The binder covered a patch of an alphaproteobacterial methylated-DNA--protein-cysteine methyltransferase where helices met loops, and where arginines and aromatic rings stood among small glycines and alanines. Binding was never measured; all structures and outcomes here were computed predictions.

Target sequence: MSDLIRHHIETSIGPLTIELTDEALTLLEFGAQGEAMPGTPPRGLGAETARQIEAYFAGKLKQFDLPLRAEGTPFRQKVWQALRDVPYGQTRSYGDIAREVDSAPRAVGGACGANPIAIVVPCHRIVGAGGWIGGFSGGDGCATKNILLEHETAQQRLAV

Starting minibinder, 83 residues: HRLSREEAVERALELLAAGLGPIKTEDDREEVEDFLRRAFRRIRRDPEAGRREVFEYLGRPGEPSEERIRAFFEELLELAAQL

Predicted starting complex, target first:
């Protein structure tokens, strides 16, 4: 079994924590979670992950290209794949995703909350019916979700 | 007379389906069962943490109404007291 490596990445919304093996990104969380070796720069996949995250927040990357390993039930895996298909700057409802995966909105909501790789698997792009923002388990909750959505919407307008 | 955890989850599933909408798929059932086990564990340790778990999970899509979710949470408290 490959050892997990943890890094903290500074961003405009504060520190993020990533965990990865040599082969795949397995976790992205908000905040400086757990221990990372102080002063140890990311290497390999860790460096590439950090580069893409920095580019995302700089408005220069709209689609992540990283190998992912998110552990979860087959249903959760199906939902997370459907999330990855939601384009940058767009949103879908929990009902939209539920129809795609032949399930119910509350089950999709549960899978979204269980997403281990925030931002890269874009659960922030899923909102409730009638303009309801929905929940968000990471960072400062819905405030963080709004920041990510506003970031993507603003960059979308600039790219035209 | 005390309930087993599995009996409490099964009763909670029936109450959820009746009050908050049917469980239509096996995936929905499995997700709800996982949620209910977490909710009962949280209620046992800290009822306020349990309350947050329930409202976050069930309220995330924006329906059902907060009033219906609250009614269901009260039923979970009653079941948890019987564990």
């Amino acid at each position: 079994m490959s050892d997990l490596i943890r890094h903290h990445i500074e961003t405009s919304i504060g520190p993020l924590t990533i965990e990865l093996t040599d082969e795949a990104l397995t976790l992205l969380e908000f905040g400086a979670q757990g221990e990372a070796m102080p002063g140890t720069p990311p290497r390999g996949l860790g460096a590439e992950t950090a580069r893409q995250i920095e580019a995302y927040f700089a408005g220069k990357l709209k689609q992540f290209d990283l190998p992912l390993r998110a552990e979860g039930t087959p249903f959760r895996q199906k939902v997370w794949q459907a999330l990855r298909d939601v384009p940058y700057g767009q949103t879908r409802s929990y009902g939209d995703i539920a129809r795609e995966v032949d399930s119910a909105p509350r089950a999709v909501g549960g899978a979204c909350g269980a997403n281990p790789i925030a931002i890269v698997v874009p659960c922030h792009r899923i909102v409730g019916a009638g303009g309801w923002i929905g929940g968000f388990s990471g960072g400062d909750g819905c405030a963080t979700k709004n920041i990510l959505l506003e970031h993507e919407t603003a960059q979308q307008r600039l790219a035209v | 007379h005390r309930l087993s955890r599995e009996e409490a989850v099964e009763r909670a599933l029936e109450l959820l389906a009746a009050g908050l909408g049917p469980i239509k798929t096996e995936d929905d059932r499995e997700e709800v069962e996982d949620f209910l086990r977490r909710a009962f564990r949280r209620i046992r340790r800290d009822p306020e943490a349990g309350r947050r778990e329930v409202f976050e999970y069930l309220g995330r899509p924006g329906e059902p109404s907060e009033e219906r979710i609250r009614a269901f949470f009260e039923e979970l408290l009653e079941l948890a007291a019987q564990l």

At the start, the binder's second helix faced target Phe75, Arg76 and Ala107. Its third helix and the following loop lay against target Tyr94, Gly109, Gly110 and the loop around Trp132. The backbone of binder Gly21 hydrogen-bonded to target Arg106. Each candidate added mutations to the running best, initially this design.

Candidate 1, K24R+D28E: probably a better binder, by prediction. In helix 2, binder Asp28 had rested against target Ala107. Glu28 also reached Ala104 and Arg106, forming a salt bridge with the latter, presumably thanks to its extra methylene. Loop position 24 made no lasting contact before or after, but neither mutation was tested alone. Both were carried forward.

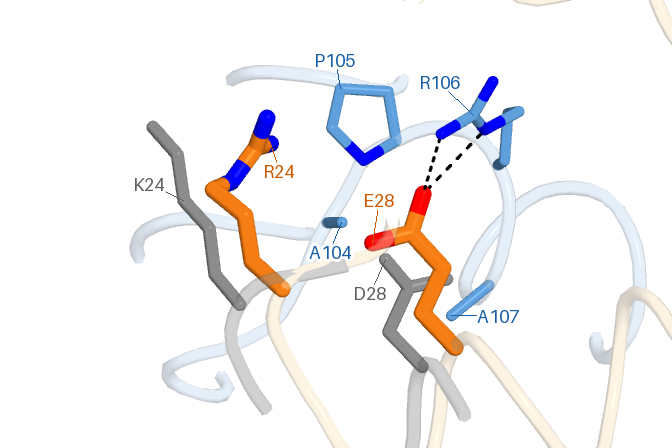
K24R+D28E with target Ala104, Pro105, Arg106 and Ala107, showing old side chains in gray, new ones in orange and target residues in blue. Throughout, dashed lines are the polar contacts of just the one model drawn; the text counts only contacts that most of the models share.

It would seem that L16I+L20K left predicted affinity far lower. Both helix 1 leucines had grazed target Arg106, and the mutant could not be placed reliably. Lysine may have been repelled by that arginine, or the beta-branched isoleucine may have disturbed the helix.

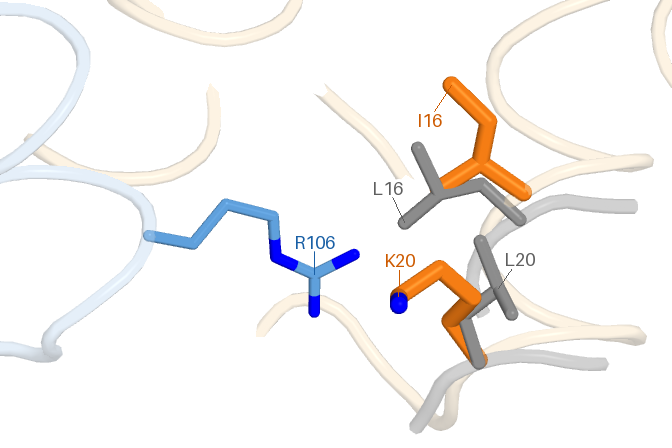
L16I+L20K with target Arg106.

Carrying E56R+L58Y, the binder was impaired in modelled binding relative to the running best. In helix 3, Glu56 had leaned on target Phe136, which Arg56 only brushed, and Tyr58 lost leucine's faint contact with target Arg106. Binder Arg60 also gave up its packing against target Tyr94 and its hydrogen bond to Gly109, so part of the cost may have been indirect.

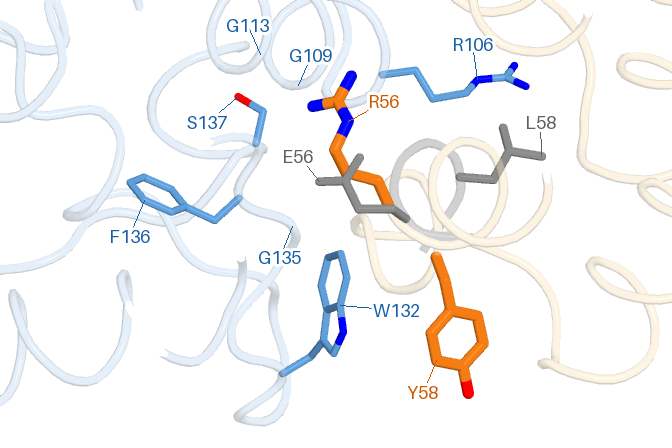
E56R+L58Y with target Arg106, Gly135 and Phe136.

Candidate 4, R52F+E56M: probably a worse binder, as modelled. Phe52 gave helix 3 a new contact with target Gly141, and Met56 stayed against target Phe136, but the binder shifted on the surface. Added hydrophobic contact apparently did not amount to a better fit.

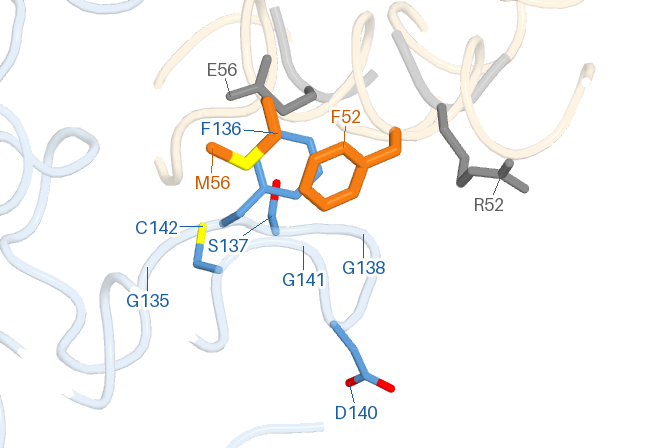
R52F+E56M with target Phe136 and Gly141.

D27L+E31F appeared to leave computed affinity much lower. Both helix 2 acids had lain against target Phe75, and Glu31 had formed a salt bridge with target Arg76. Hydrophobic replacements might suit an aromatic neighbour, yet no dependable binding arrangement emerged. The lost charge pair or phenylalanine's bulk could have been responsible.

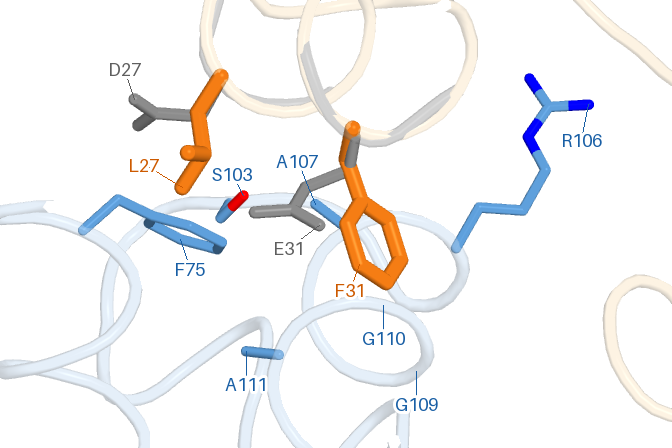
D27L+E31F overlaid on the earlier design's pose, with target Phe75, Ala107 and Gly110.

With D34E, predicted binding was essentially unchanged from the running best. Asp34 in helix 2 had formed a salt bridge with target Arg76, whereas Glu34 hardly met it, suggesting that this bridge contributed little. The candidate was not kept.

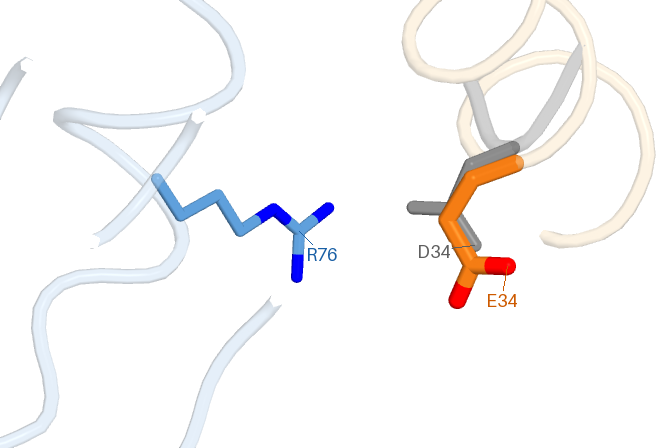
D34E with target Arg76.

Candidate 7, D34E+P61T: probably a better binder, according to the prediction. In the loop after helix 3, Pro61 had touched target Pro105 and shared a backbone hydrogen bond with Ala129. Thr61 lost that bond but nestled against both Tyr94 and Pro105 of the target. Since D34E alone had been neutral, the gain likely came from threonine, perhaps through this broader packing. Both mutations entered the running best.

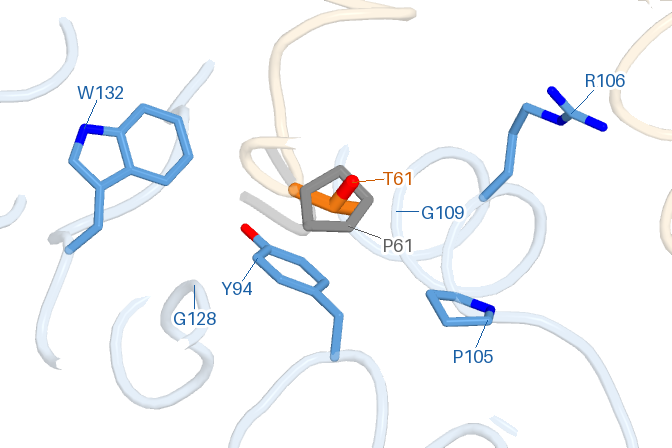
P61T with target Tyr94 and Pro105.

It would seem that R60N left expected affinity far lower. From the end of helix 3, binder Arg60 had lain along target Tyr94, Gly109 and Gly135, hydrogen-bonding to both glycine backbones and to Ser137. Asn60 only skimmed this region, probably being too short to replace arginine's long stem and hydrogen-donating tip.

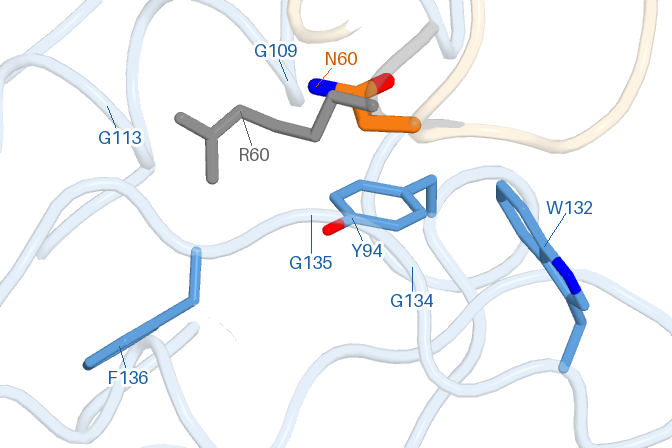
R60N with target Tyr94, Gly109 and Gly135.

Carrying V32A+R60K, the binder was predicted to bind less well than the running best. Lys60 kept the contacts with target Tyr94 and Gly109 but lost Gly135 and Ser137, suggesting that positive charge did only part of arginine's job. However, Ala32 in helix 2 also lost a light contact with target Arg106, so the cause remained ambiguous.

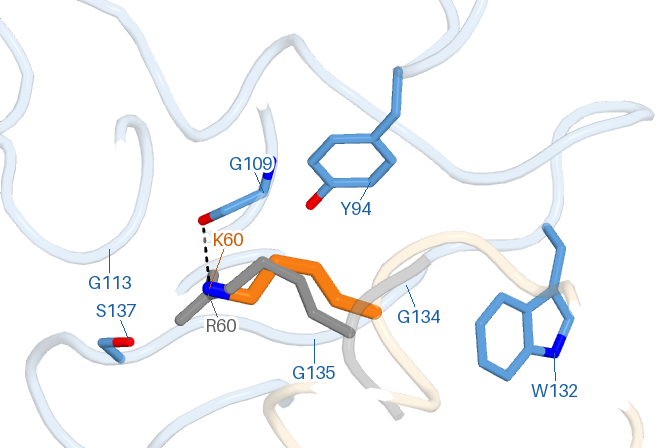
R60K with target Tyr94, Gly109, Gly135 and Ser137.

Candidate 10, E31V+G62L: probably a much worse binder, as computed. Val31 still touched target Phe75 and Ala107 but could not pair with Arg76. In the binder's loop, Gly62 had grazed target Trp132, while Leu62 met target Arg106. Binder Arg60 also lost its hold on target Gly135 and Ser137. Either the missing charge or a less flexible loop may have mattered.

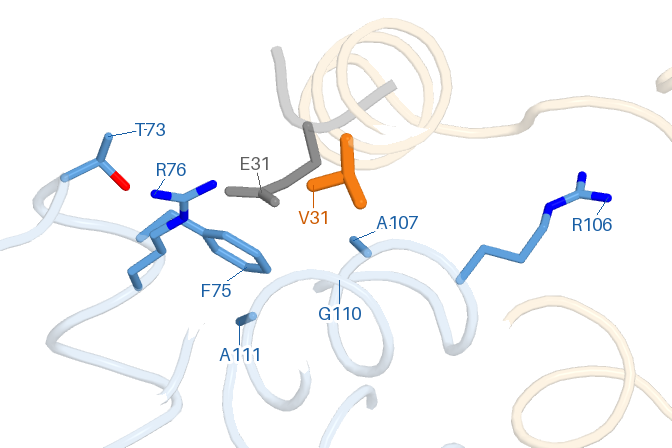
E31V with target Phe75, Arg76 and Ala107.

L16H+G59S seemed to leave modelled affinity far lower. Binder positions 16 and 59 remained in glancing contact with target Arg106 and Trp132, respectively. Yet Arg106 lost its hydrogen bonds to the backbones of binder Gly21 and Pro22 and its salt bridge with binder Glu28, which plausibly accounted for the drop.

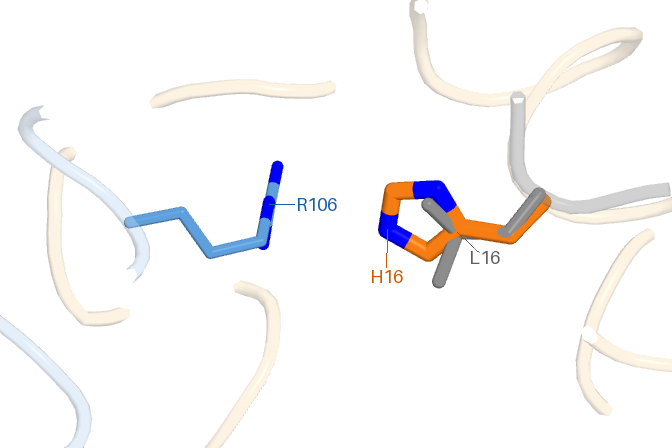
L16H with target Arg106.

With L58V+G59V, predicted binding was severely impaired relative to the running best. Val59 pressed against target Trp132 and Phe136, where glycine had only brushed the tryptophan, while Val58 lost touch with target Arg106. Binder Arg60 lost its backbone bond to target Gly135. Adjacent beta-branched residues may have strained helix 3.

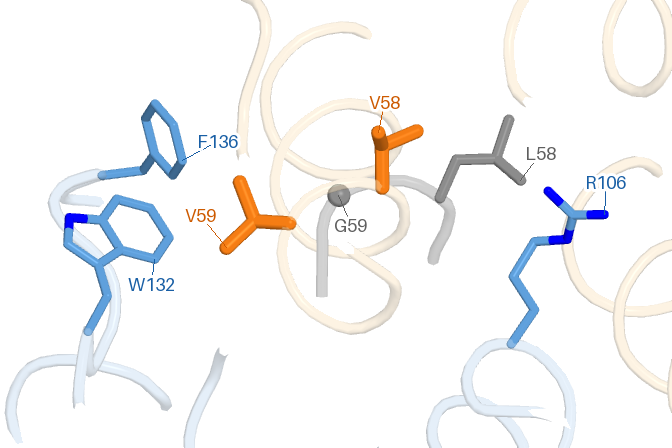
L58V+G59V with target Arg106, Trp132 and Phe136.

Candidate 13, G21H+E28L: probably a far worse binder, by prediction. Both original residues had held target Arg106, Gly21 through its backbone and Glu28 through its charge, and the mutant found no convincing placement. Leucine could not form the salt bridge, and histidine may have reshaped the loop.

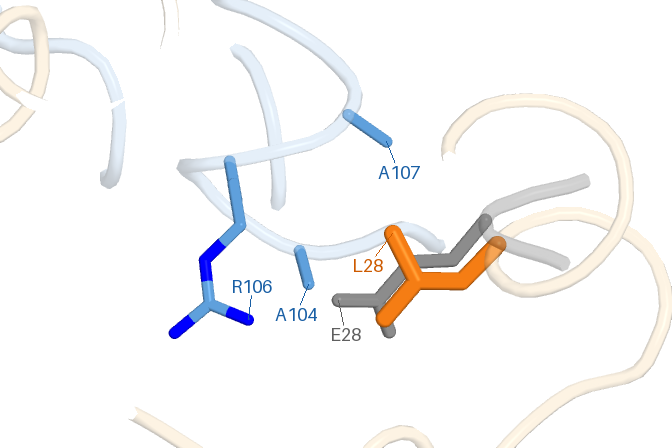
E28L with target Ala104, Arg106 and Ala107.

It would seem that T61S left predicted affinity lower. Ser61 stayed against target Tyr94 but lost Pro105. Because serine retained the hydroxyl and lacked only a methyl group, that methyl probably supplied useful packing.

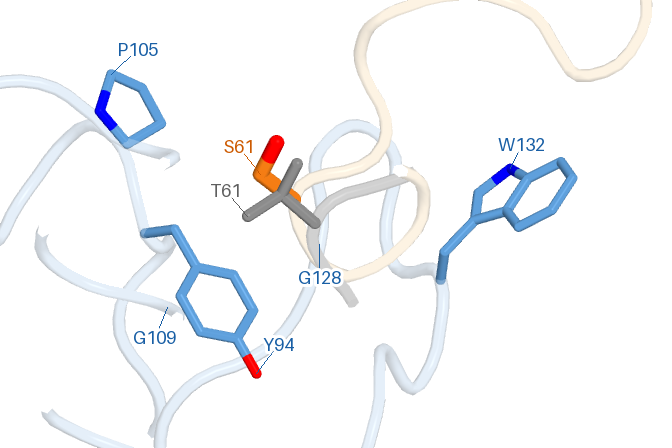
T61S with target Tyr94 and Pro105.

Carrying T25F, the binder was improved in computed binding over the running best. In the loop before helix 2, Thr25 had touched target Ser103. Phe25 spread across Asp102, Ser103 and Ala104, and binder Asp27 gained a hydrogen bond to that serine. The broad ring likely covered this target loop more fully, and it was carried forward.

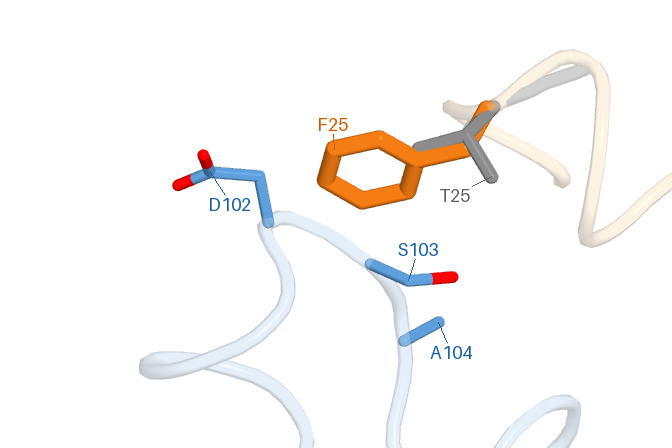
T25F with target Asp102, Ser103 and Ala104.

Candidate 16, E31G+T61V: probably a much worse binder, as modelled. No trustworthy complex emerged. Gly31 had no side chain to meet target Phe75, Arg76 and Ala107, and may have loosened helix 2. Val61 kept threonine's shape without its hydroxyl, but its own effect could not be separated.

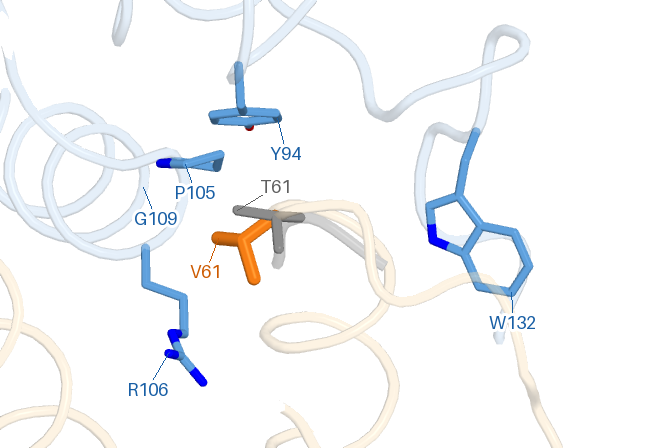
T61V with target Tyr94 and Pro105.

E31D+R60K appeared to leave expected affinity far lower. Although both charges were preserved, Asp31 made none of glutamate's stable contacts, and Lys60 merely rested on target Gly109 without arginine's hydrogen bonds. Reach and shape seemed to matter beyond charge.

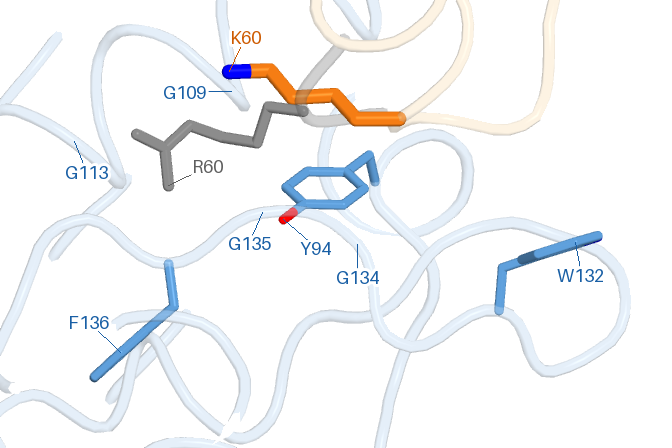
R60K with target Tyr94, Gly109 and Gly135.

The best design overall was candidate 15, which carried K24R+T25F+D28E+D34E+P61T. It was predicted to bind far better than the starting design, with a confidently modelled interface.

Final sequence: HRLSREEAVERALELLAAGLGPIRFEDEREEVEEFLRRAFRRIRRDPEAGRREVFEYLGRTGEPSEERIRAFFEELLELAAQL

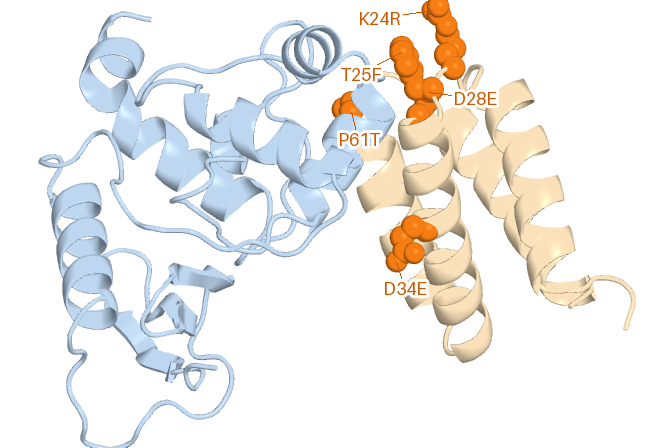
The final complex, with the target in pale blue, the binder in pale orange and the side chains of K24R+T25F+D28E+D34E+P61T as orange spheres.

Taken together, the predictions favored long, charged side chains at the main anchoring sites. Binder position 60 called for arginine, which lay against target Tyr94 and bonded to Gly109, Gly135 and Ser137. Glutamate at binder position 28 paired with target Arg106, supported by the binder's backbone at positions 20 to 22. Glutamate at position 31 joined target Phe75, Arg76 and Ala107, and every candidate replacing it fared far worse, though each carried a second mutation. Around these anchors, the predictions favored an aromatic ring at binder position 25 over the target's Ser103 loop, and threonine at 61 against target Tyr94 and Pro105. Position 34 accepted either acid.

The predictions argued against shortening the anchors or removing their charges, and against disturbing the binder residues around target Arg106. They also disfavored the paired mutations that put new hydrophobic side chains on helix 3, even when these created new contacts.